User: How does an antibody grip a surface that mixes clustered acidic side chains with lysines, polar loops and a few hydrophobic spots? The target is a single-stranded DNA-binding protein from Actinomycetes.

Target: MYGKLTERQWKLIAKNPDSYTGRTYVVYGQVTQFDAATGTDAFRANVGGRNLTYEFEYDTNTLLQGDAGRLSDLVQDDEFQAKVTVLGSFSYDTQIGGETTVPLLRVDSIKVL

Starting antibody Fv: VH: QVQLVQSGGGVVQPGRSLKLSCLASGYTFSKSVMNWVKQRPGRGLEWIGRIRISTGRLHYNQDFKDRFTISRDKSKNTLYLQMNSLRPEDTAVYYCARKLPGGFNDWGQGTLVTVSS VL: DIQMTQSPSTLSASVGDRVTITCKASENDDIEVSWYQQKPGKAPKLLIYGTDDLHTGVPSRFSGSGSGTDFTLTISSLQPDDFATYYCGQTINFPYTFGQGTKVEVK

Backbone model:
Amino acid sequence: MYGKLTERQWKLIAKNPDSYTGRTYVVYGQVTQFDAATGTDAFRANVGGRNLTYEFEYDTNTLLQGDAGRLSDLVQDDEFQAKVTVLGSFSYDTQIGGETTVPLLRVDSIKVL
Amino acid sequence: QVQLVQSGGGVVQPGRSLKLSCLASGYTFSKSVMNWVKQRPGRGLEWIGRIRISTGRLHYNQDFKDRFTISRDKSKNTLYLQMNSLRPEDTAVYYCARKLPGGFNDWGQGTLVTVSS
Amino acid sequence: DIQMTQSPSTLSASVGDRVTITCKASENDDIEVSWYQQKPGKAPKLLIYGTDDLHTGVPSRFSGSGSGTDFTLTISSLQPDDFATYYCGQTINFPYTFGQGTKVEVK
């Protein structure tokens, strides 16, 4: 069972994804990076909890992972609806010397919109 | 303000071809997802297909894929529908529409195509 | 393919009435519904997206609700401008599909 979200609920999850590990949701977004150099089983996207009026309103930078076959039809700029499991946070270093932390989600199913 | 201005309709005989145009303004056409929708007289709406303008990526309703082709010219801000081997049941108003994540936010005024002998 | 079935096909109503139109999806596949209004000779106009979000400029007497396979458009107090045909639609699965329409006409 994958829960529907309000934008407020998504913002709360995105603020502290570790507290929601194992929870399952329907999310929406637009792919920002999916290339062969980063792997066939992960991509980056701007994600929101609702199917929004404009794609630029998806504003949460998120790392998504899943079975490569399931992700094979996805390309940059595609908009999607996905059933996901929260895996927690993923952190990486930025060029300016800070650390960026984003939600990490497992894709259980995905549809191009 | 968003405008979608359609042209190219008319009366044609069965078996002939026709190309419809949809001129877009008031938004960034090159980043949009554009669609064609058919409406027969007194009938509901039927989606034909769509194109992501930036990449040219297409999705079609299988009922139309064999005879109808969607294309665009990014430099002219224009969406096209090529209709081949026209039949009387293709008689309809054809709409272009811009899809945003939630649905079809902007529609052209519609173009009437009449297929009769 | 996900078929969208509206009911009723035709609805007679008077100004001031509460009008309810339903839309049923053939599968429970996490569908969100958009609603459109169309008047004779005019293009459809978006009213509701995301099942329950009101499109900009649409009067607050319009509302949407639903989940799973069952979705509803409600007009809380029908106005003269609201006599029209209404369509539900989904753009979650290819092919995109619409309901067959509900004509709201003067009683």

Advisor: It has to match charge patch by patch and replace the hydrogen bonds to water that binding removes. All structures and outcomes here are computed predictions about the interface, not measurements. Residues are numbered sequentially along each chain, not by an antibody scheme.

User: With the starting design as the current lead, what about alanine in place of light-chain Ile92, which packs against target Leu113?

Advisor: That is expected to hurt. Alanine only grazes target Lys111, Val112 and Leu113, probably giving up packing with no local replacement.

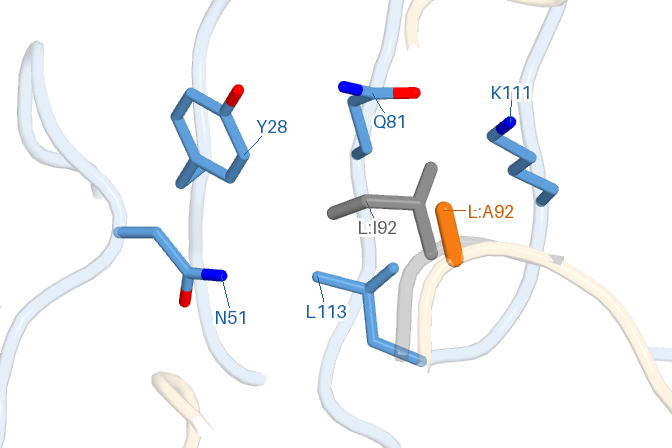
Alanine in place of light-chain Ile92 near target Lys111 and Leu113, with the old side chain gray, the new orange and target residues blue. These views use one predicted model apiece and draw its polar contacts as dashes; only those that persist from model to model count as bonds in the text.

User: Light-chain Asn93 hydrogen-bonds to and rests against target Lys111. What if glutamine replaces it?

Advisor: Little change is expected, so the current lead stays. The longer amide keeps the hydrogen bond, which may matter more than the lost packing.

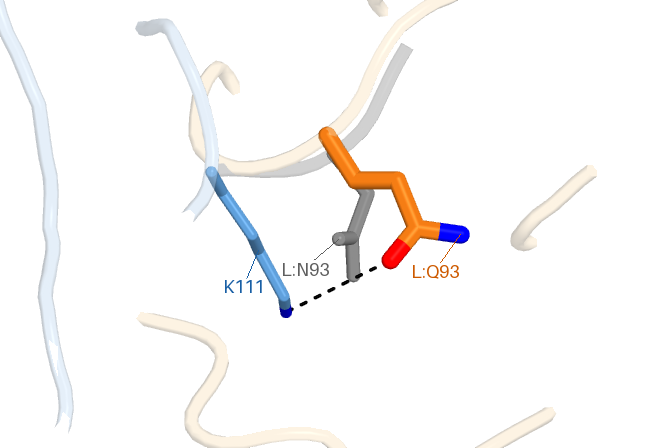
Glutamine in place of light-chain Asn93, beside target Lys111.

User: And isoleucine in place of light-chain Glu32, which hydrogen-bonds to target Tyr28?

Advisor: This substitution is expected to hurt and is dropped. Isoleucine packs on Tyr28 but cannot hydrogen-bond, suggesting that this spot prefers a polar group.

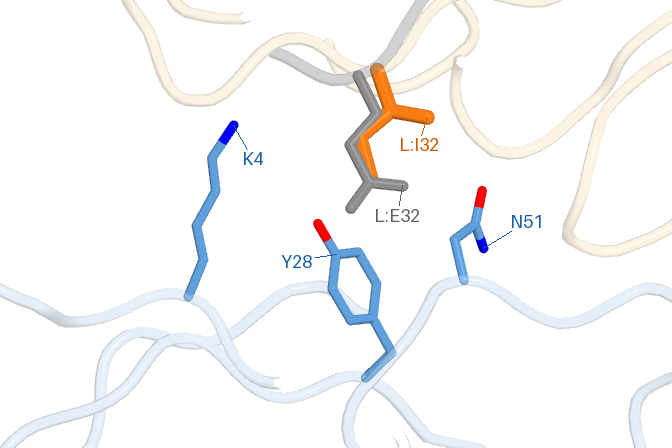
Isoleucine in place of light-chain Glu32, with target Lys4, Tyr28 and Asn51.

User: Light-chain Asp29 holds target Lys111 through a salt bridge and a backbone hydrogen bond. How does leucine fare?

Advisor: It is expected to hurt badly. The mutant cannot be placed reliably on the target, so its contacts are unknown. Losing the charge opposite the lysine may contribute.

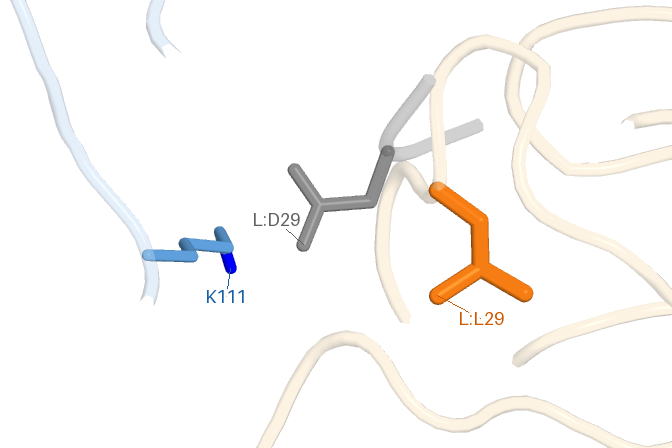
Leucine in place of light-chain Asp29, with target Lys111.

User: What about histidine in place of heavy-chain Asn105 together with glycine in place of light-chain Thr91? The originals just brush target Thr53 and Leu113, respectively.

Advisor: The pair is expected to hurt and is not kept. Neither gains a contact, while heavy-chain Pro101 loses its hydrogen bond to target Asn51 and light-chain Tyr49 its packing on target Thr53. The loops may shift, but neither substitution can be singled out.

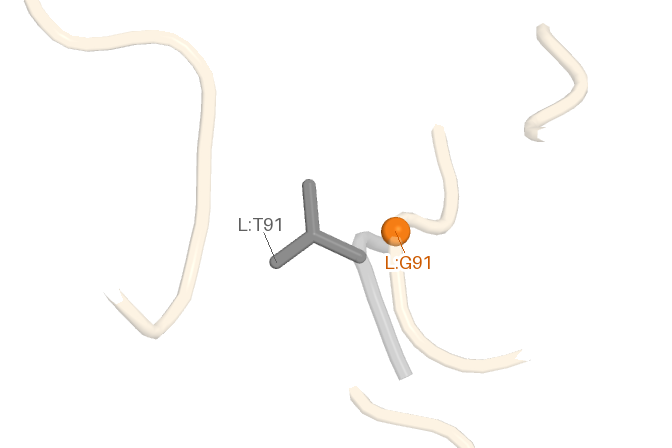
Glycine in place of light-chain Thr91, with no target residue near enough to draw.

User: Heavy-chain Gly102 lightly touches target Asn51 and Leu52. What does asparagine do there?

Advisor: The expected effect is neutral, leaving the current lead unchanged. Asparagine bonds backbone to backbone with Leu52 and packs on target Thr53, but heavy-chain Leu100 and light-chain Tyr49 lose Thr53. The gains and losses seem to cancel.

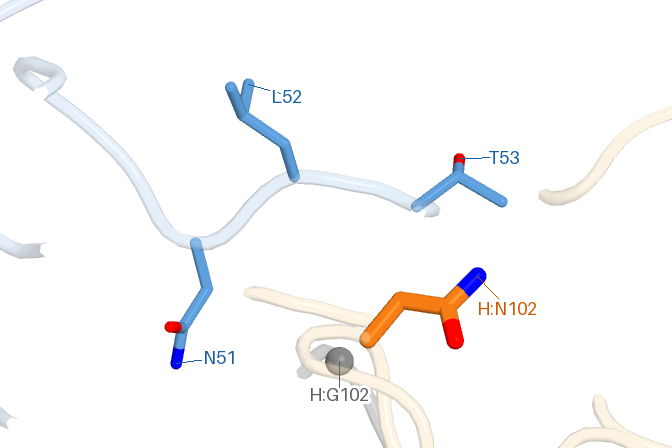
Asparagine in place of heavy-chain Gly102, near target Asn51, Leu52 and Thr53.

User: Heavy-chain Arg57 forms salt bridges with target Asp73 and Asp78, also packing on Asp73 and bonding to its backbone. What about tyrosine?

Advisor: Expect it to hurt greatly. Tyrosine finds no stable contact, and heavy-chain Arg52 loses its salt bridge to target Glu79. The large ring probably cannot present its hydroxyl to these aspartates.

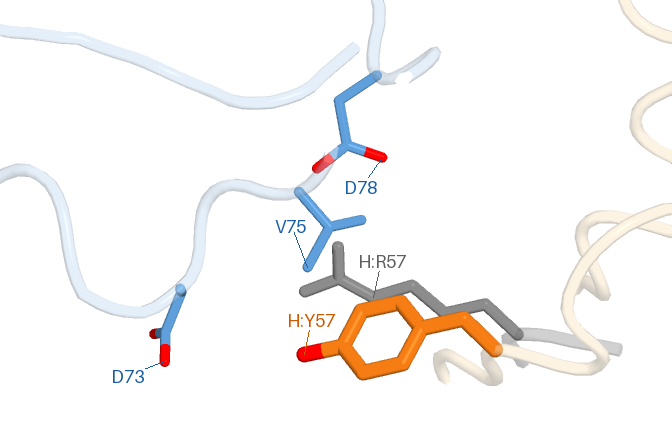
Tyrosine in place of heavy-chain Arg57, with target Asp73, Val75 and Asp78.

User: Heavy-chain Pro101 lies against target Asn51 through Glu55 and Tyr58, its backbone bonding to Asn51. And leucine in its place?

Advisor: That is expected to hurt severely. Leucine adds backbone bonds to target Leu52 and Thr53, but its packing shifts toward target Glu79, and heavy-chain Arg57 loses its salt bridge to target Asp73. Its bulk may push the interface out of register.

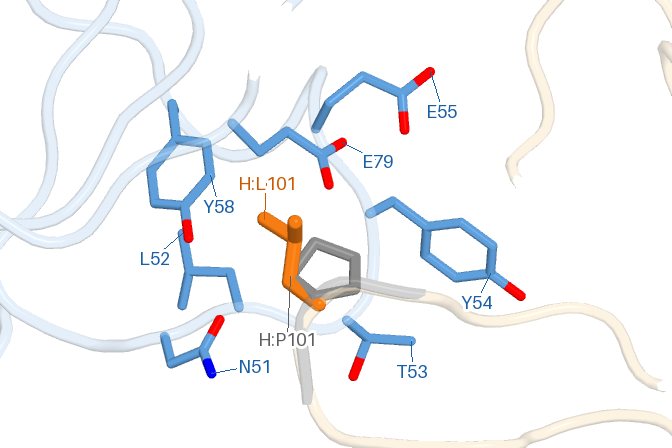
Leucine in place of heavy-chain Pro101, with target Asn51 through Glu55, Tyr58 and Glu79.

User: Consider histidine in place of heavy-chain Arg57, the partner of target Asp73 and Asp78, plus leucine in place of light-chain Thr91, which grazes target Leu113.

Advisor: Together they are expected to help, and this mutant becomes the current lead. Histidine hydrogen-bonds to both aspartates and packs on Asp73 and target Val75, while leucine still only grazes Leu113. Heavy-chain Arg52, Thr55 and His59 gain contacts on the acidic patch, though light-chain Glu32 loses target Tyr28 and contacts with target Thr53 thin out. A compact donor plausibly fits the patch well, but the credit cannot be divided.

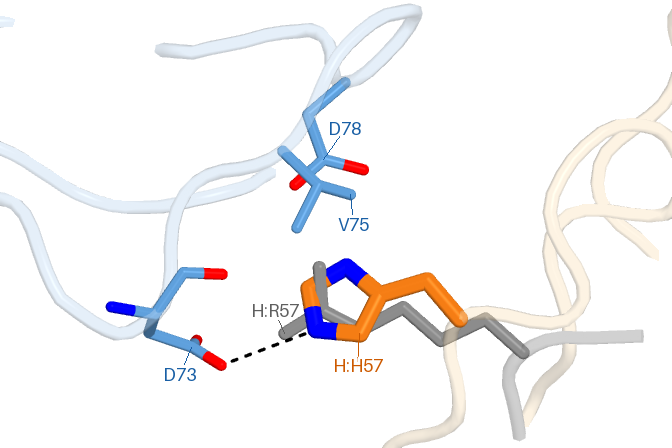
Histidine in place of heavy-chain Arg57, with target Asp73, Val75 and Asp78.

User: Heavy-chain Asn105 now has no lasting target contact. What about histidine there alone?

Advisor: It is expected to help and joins the current lead. Histidine makes no stable contact either, and the only gain is heavy-chain His59 packing on target Asp73, so the contacts explain little. The earlier pairing may have suffered from light-chain Gly91 or from its different background.

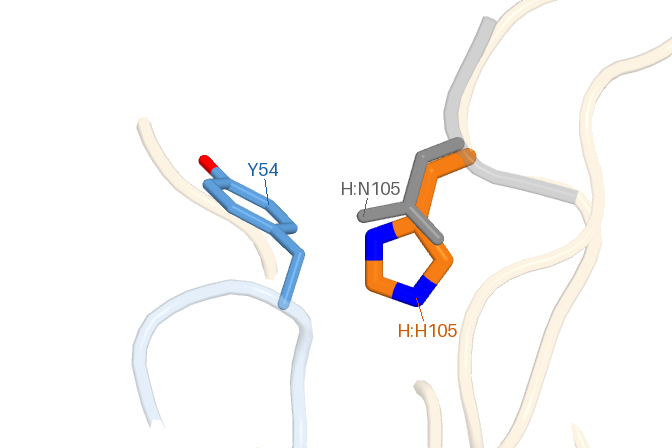
Histidine in place of heavy-chain Asn105, with target Tyr54.

User: Heavy-chain Ser54 hydrogen-bonds to target Asp77. Light-chain Asp30 has a salt bridge to target Lys83 and a backbone bond to target Gln81. What if they become glutamate and glutamine, respectively?

Advisor: The combination is expected to hurt a great deal and is discarded. Glutamate hardly reaches Asp77, while glutamine keeps the backbone bond and packs on target Val26 but loses the salt bridge. Repulsion between acids, the lost charge pair, or both could be responsible.

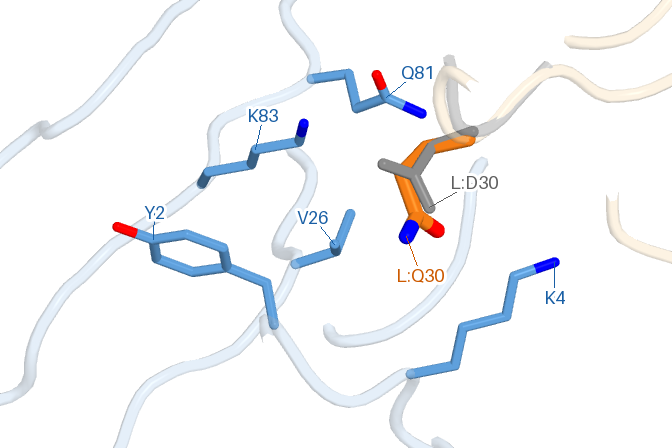
Glutamine in place of light-chain Asp30, near target Val26, Gln81 and Lys83.

User: In the current lead, heavy-chain Pro101 packs on target Asn51, Leu52 and Thr53. How about glycine?

Advisor: This one is expected to help greatly and becomes the current lead. Glycine bonds backbone to backbone with Thr53. Heavy-chain Arg52 and Lys99 gain salt bridges to target Glu55 and Glu79, respectively, and light-chain Glu32 packs on Asn51. Leucine also bonds to Thr53, so the likelier advantage is room and flexibility that let neighbouring charges meet.

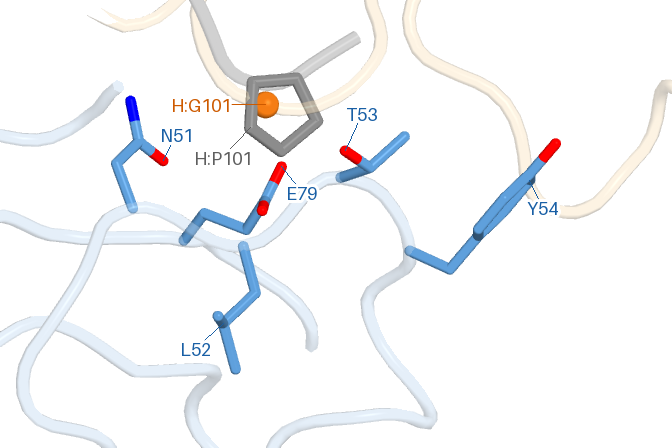
Glycine in place of heavy-chain Pro101, near target Asn51, Thr53 and Glu79.

User: What about serine in place of light-chain Ile92, still packed against target Leu113?

Advisor: No real difference is expected, and isoleucine stays. Serine makes a backbone hydrogen bond to target Lys111, although light-chain Asp29 loses its salt bridge there. The new bond may compensate where alanine does not, but the backgrounds differ.

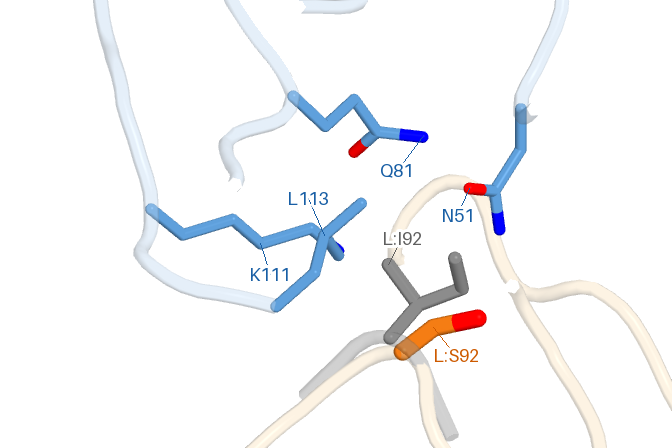
Serine in place of light-chain Ile92, near target Lys111 and Leu113.

User: And threonine in place of light-chain Phe94, which sits against target Val112?

Advisor: It is expected neither to help nor to hurt, so it is not adopted. Threonine loses the contact, but heavy-chain Arg50 shifts to bond with the Val112 backbone and pack on target Leu113, perhaps covering the loss.

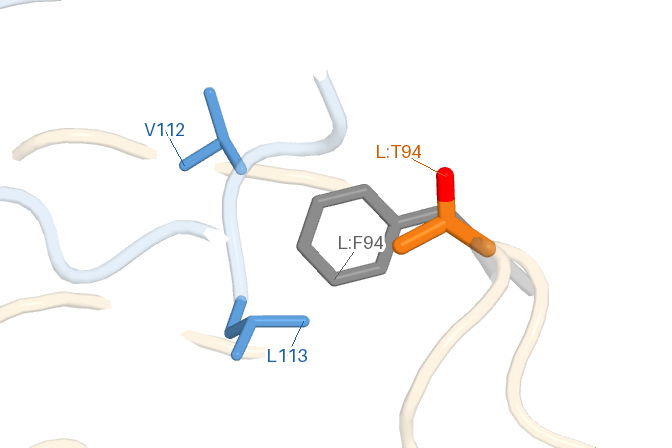
Threonine in place of light-chain Phe94, with target Val112 and Leu113.

User: Heavy-chain His59 hydrogen-bonds to target Asp73 and packs on target Val112. What does phenylalanine do?

Advisor: The mutant is expected to match the current lead, which stays. The ring keeps Val112 but not Asp73, and heavy-chain His57 also loses contacts with Asp73. New packing of light-chain Phe94 on target Leu113 may offset this.

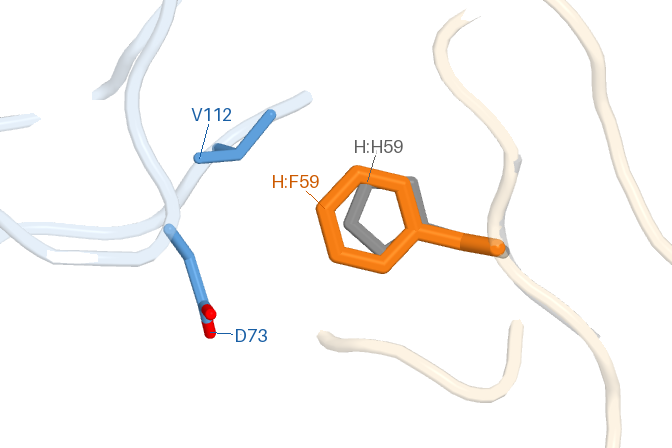
Phenylalanine in place of heavy-chain His59, with target Asp73 and Val112.

User: Which design is best overall, and what does this target want?

Advisor: The best carries heavy-chain His57, Gly101 and His105 with light-chain Leu91. It is predicted to bind far better than the start, with a confidently modelled interface.

Final design: VH: QVQLVQSGGGVVQPGRSLKLSCLASGYTFSKSVMNWVKQRPGRGLEWIGRIRISTGHLHYNQDFKDRFTISRDKSKNTLYLQMNSLRPEDTAVYYCARKLGGGFHDWGQGTLVTVSS VL: DIQMTQSPSTLSASVGDRVTITCKASENDDIEVSWYQQKPGKAPKLLIYGTDDLHTGVPSRFSGSGSGTDFTLTISSLQPDDFATYYCGQLINFPYTFGQGTKVEVK

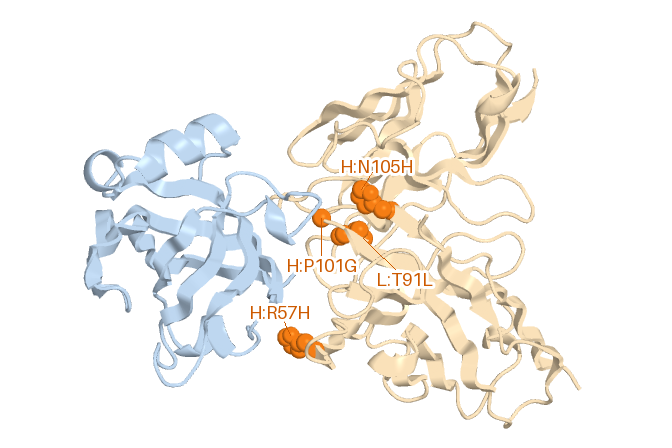
The final complex, with the target pale blue, the binder pale orange and side chains that differ from the start as orange spheres.

The predictions favor positive charges and hydrogen-bond donors facing target Glu55, Asp73 and Asp77 through Glu79, supplied by heavy-chain Arg52, Ser54, His57 and Lys99. They favor acids at light-chain 29 and 30, opposite target Lys111 and Lys83, and a polar side chain at light-chain 32. Against the target loop around Thr53, they favor glycine at heavy-chain 101, beside the packing of Leu100. Contacts near target Val112 and Leu113 are more forgiving, and heavy-chain His105 seems to act indirectly.

They disfavor leucine at heavy-chain 101, tyrosine at heavy-chain 57, alanine at light-chain 92 and hydrophobic replacements for light-chain Asp29 or Glu32. Adding an acid opposite target Asp77 and neutralizing light-chain Asp30 are also disfavored, at least in combination.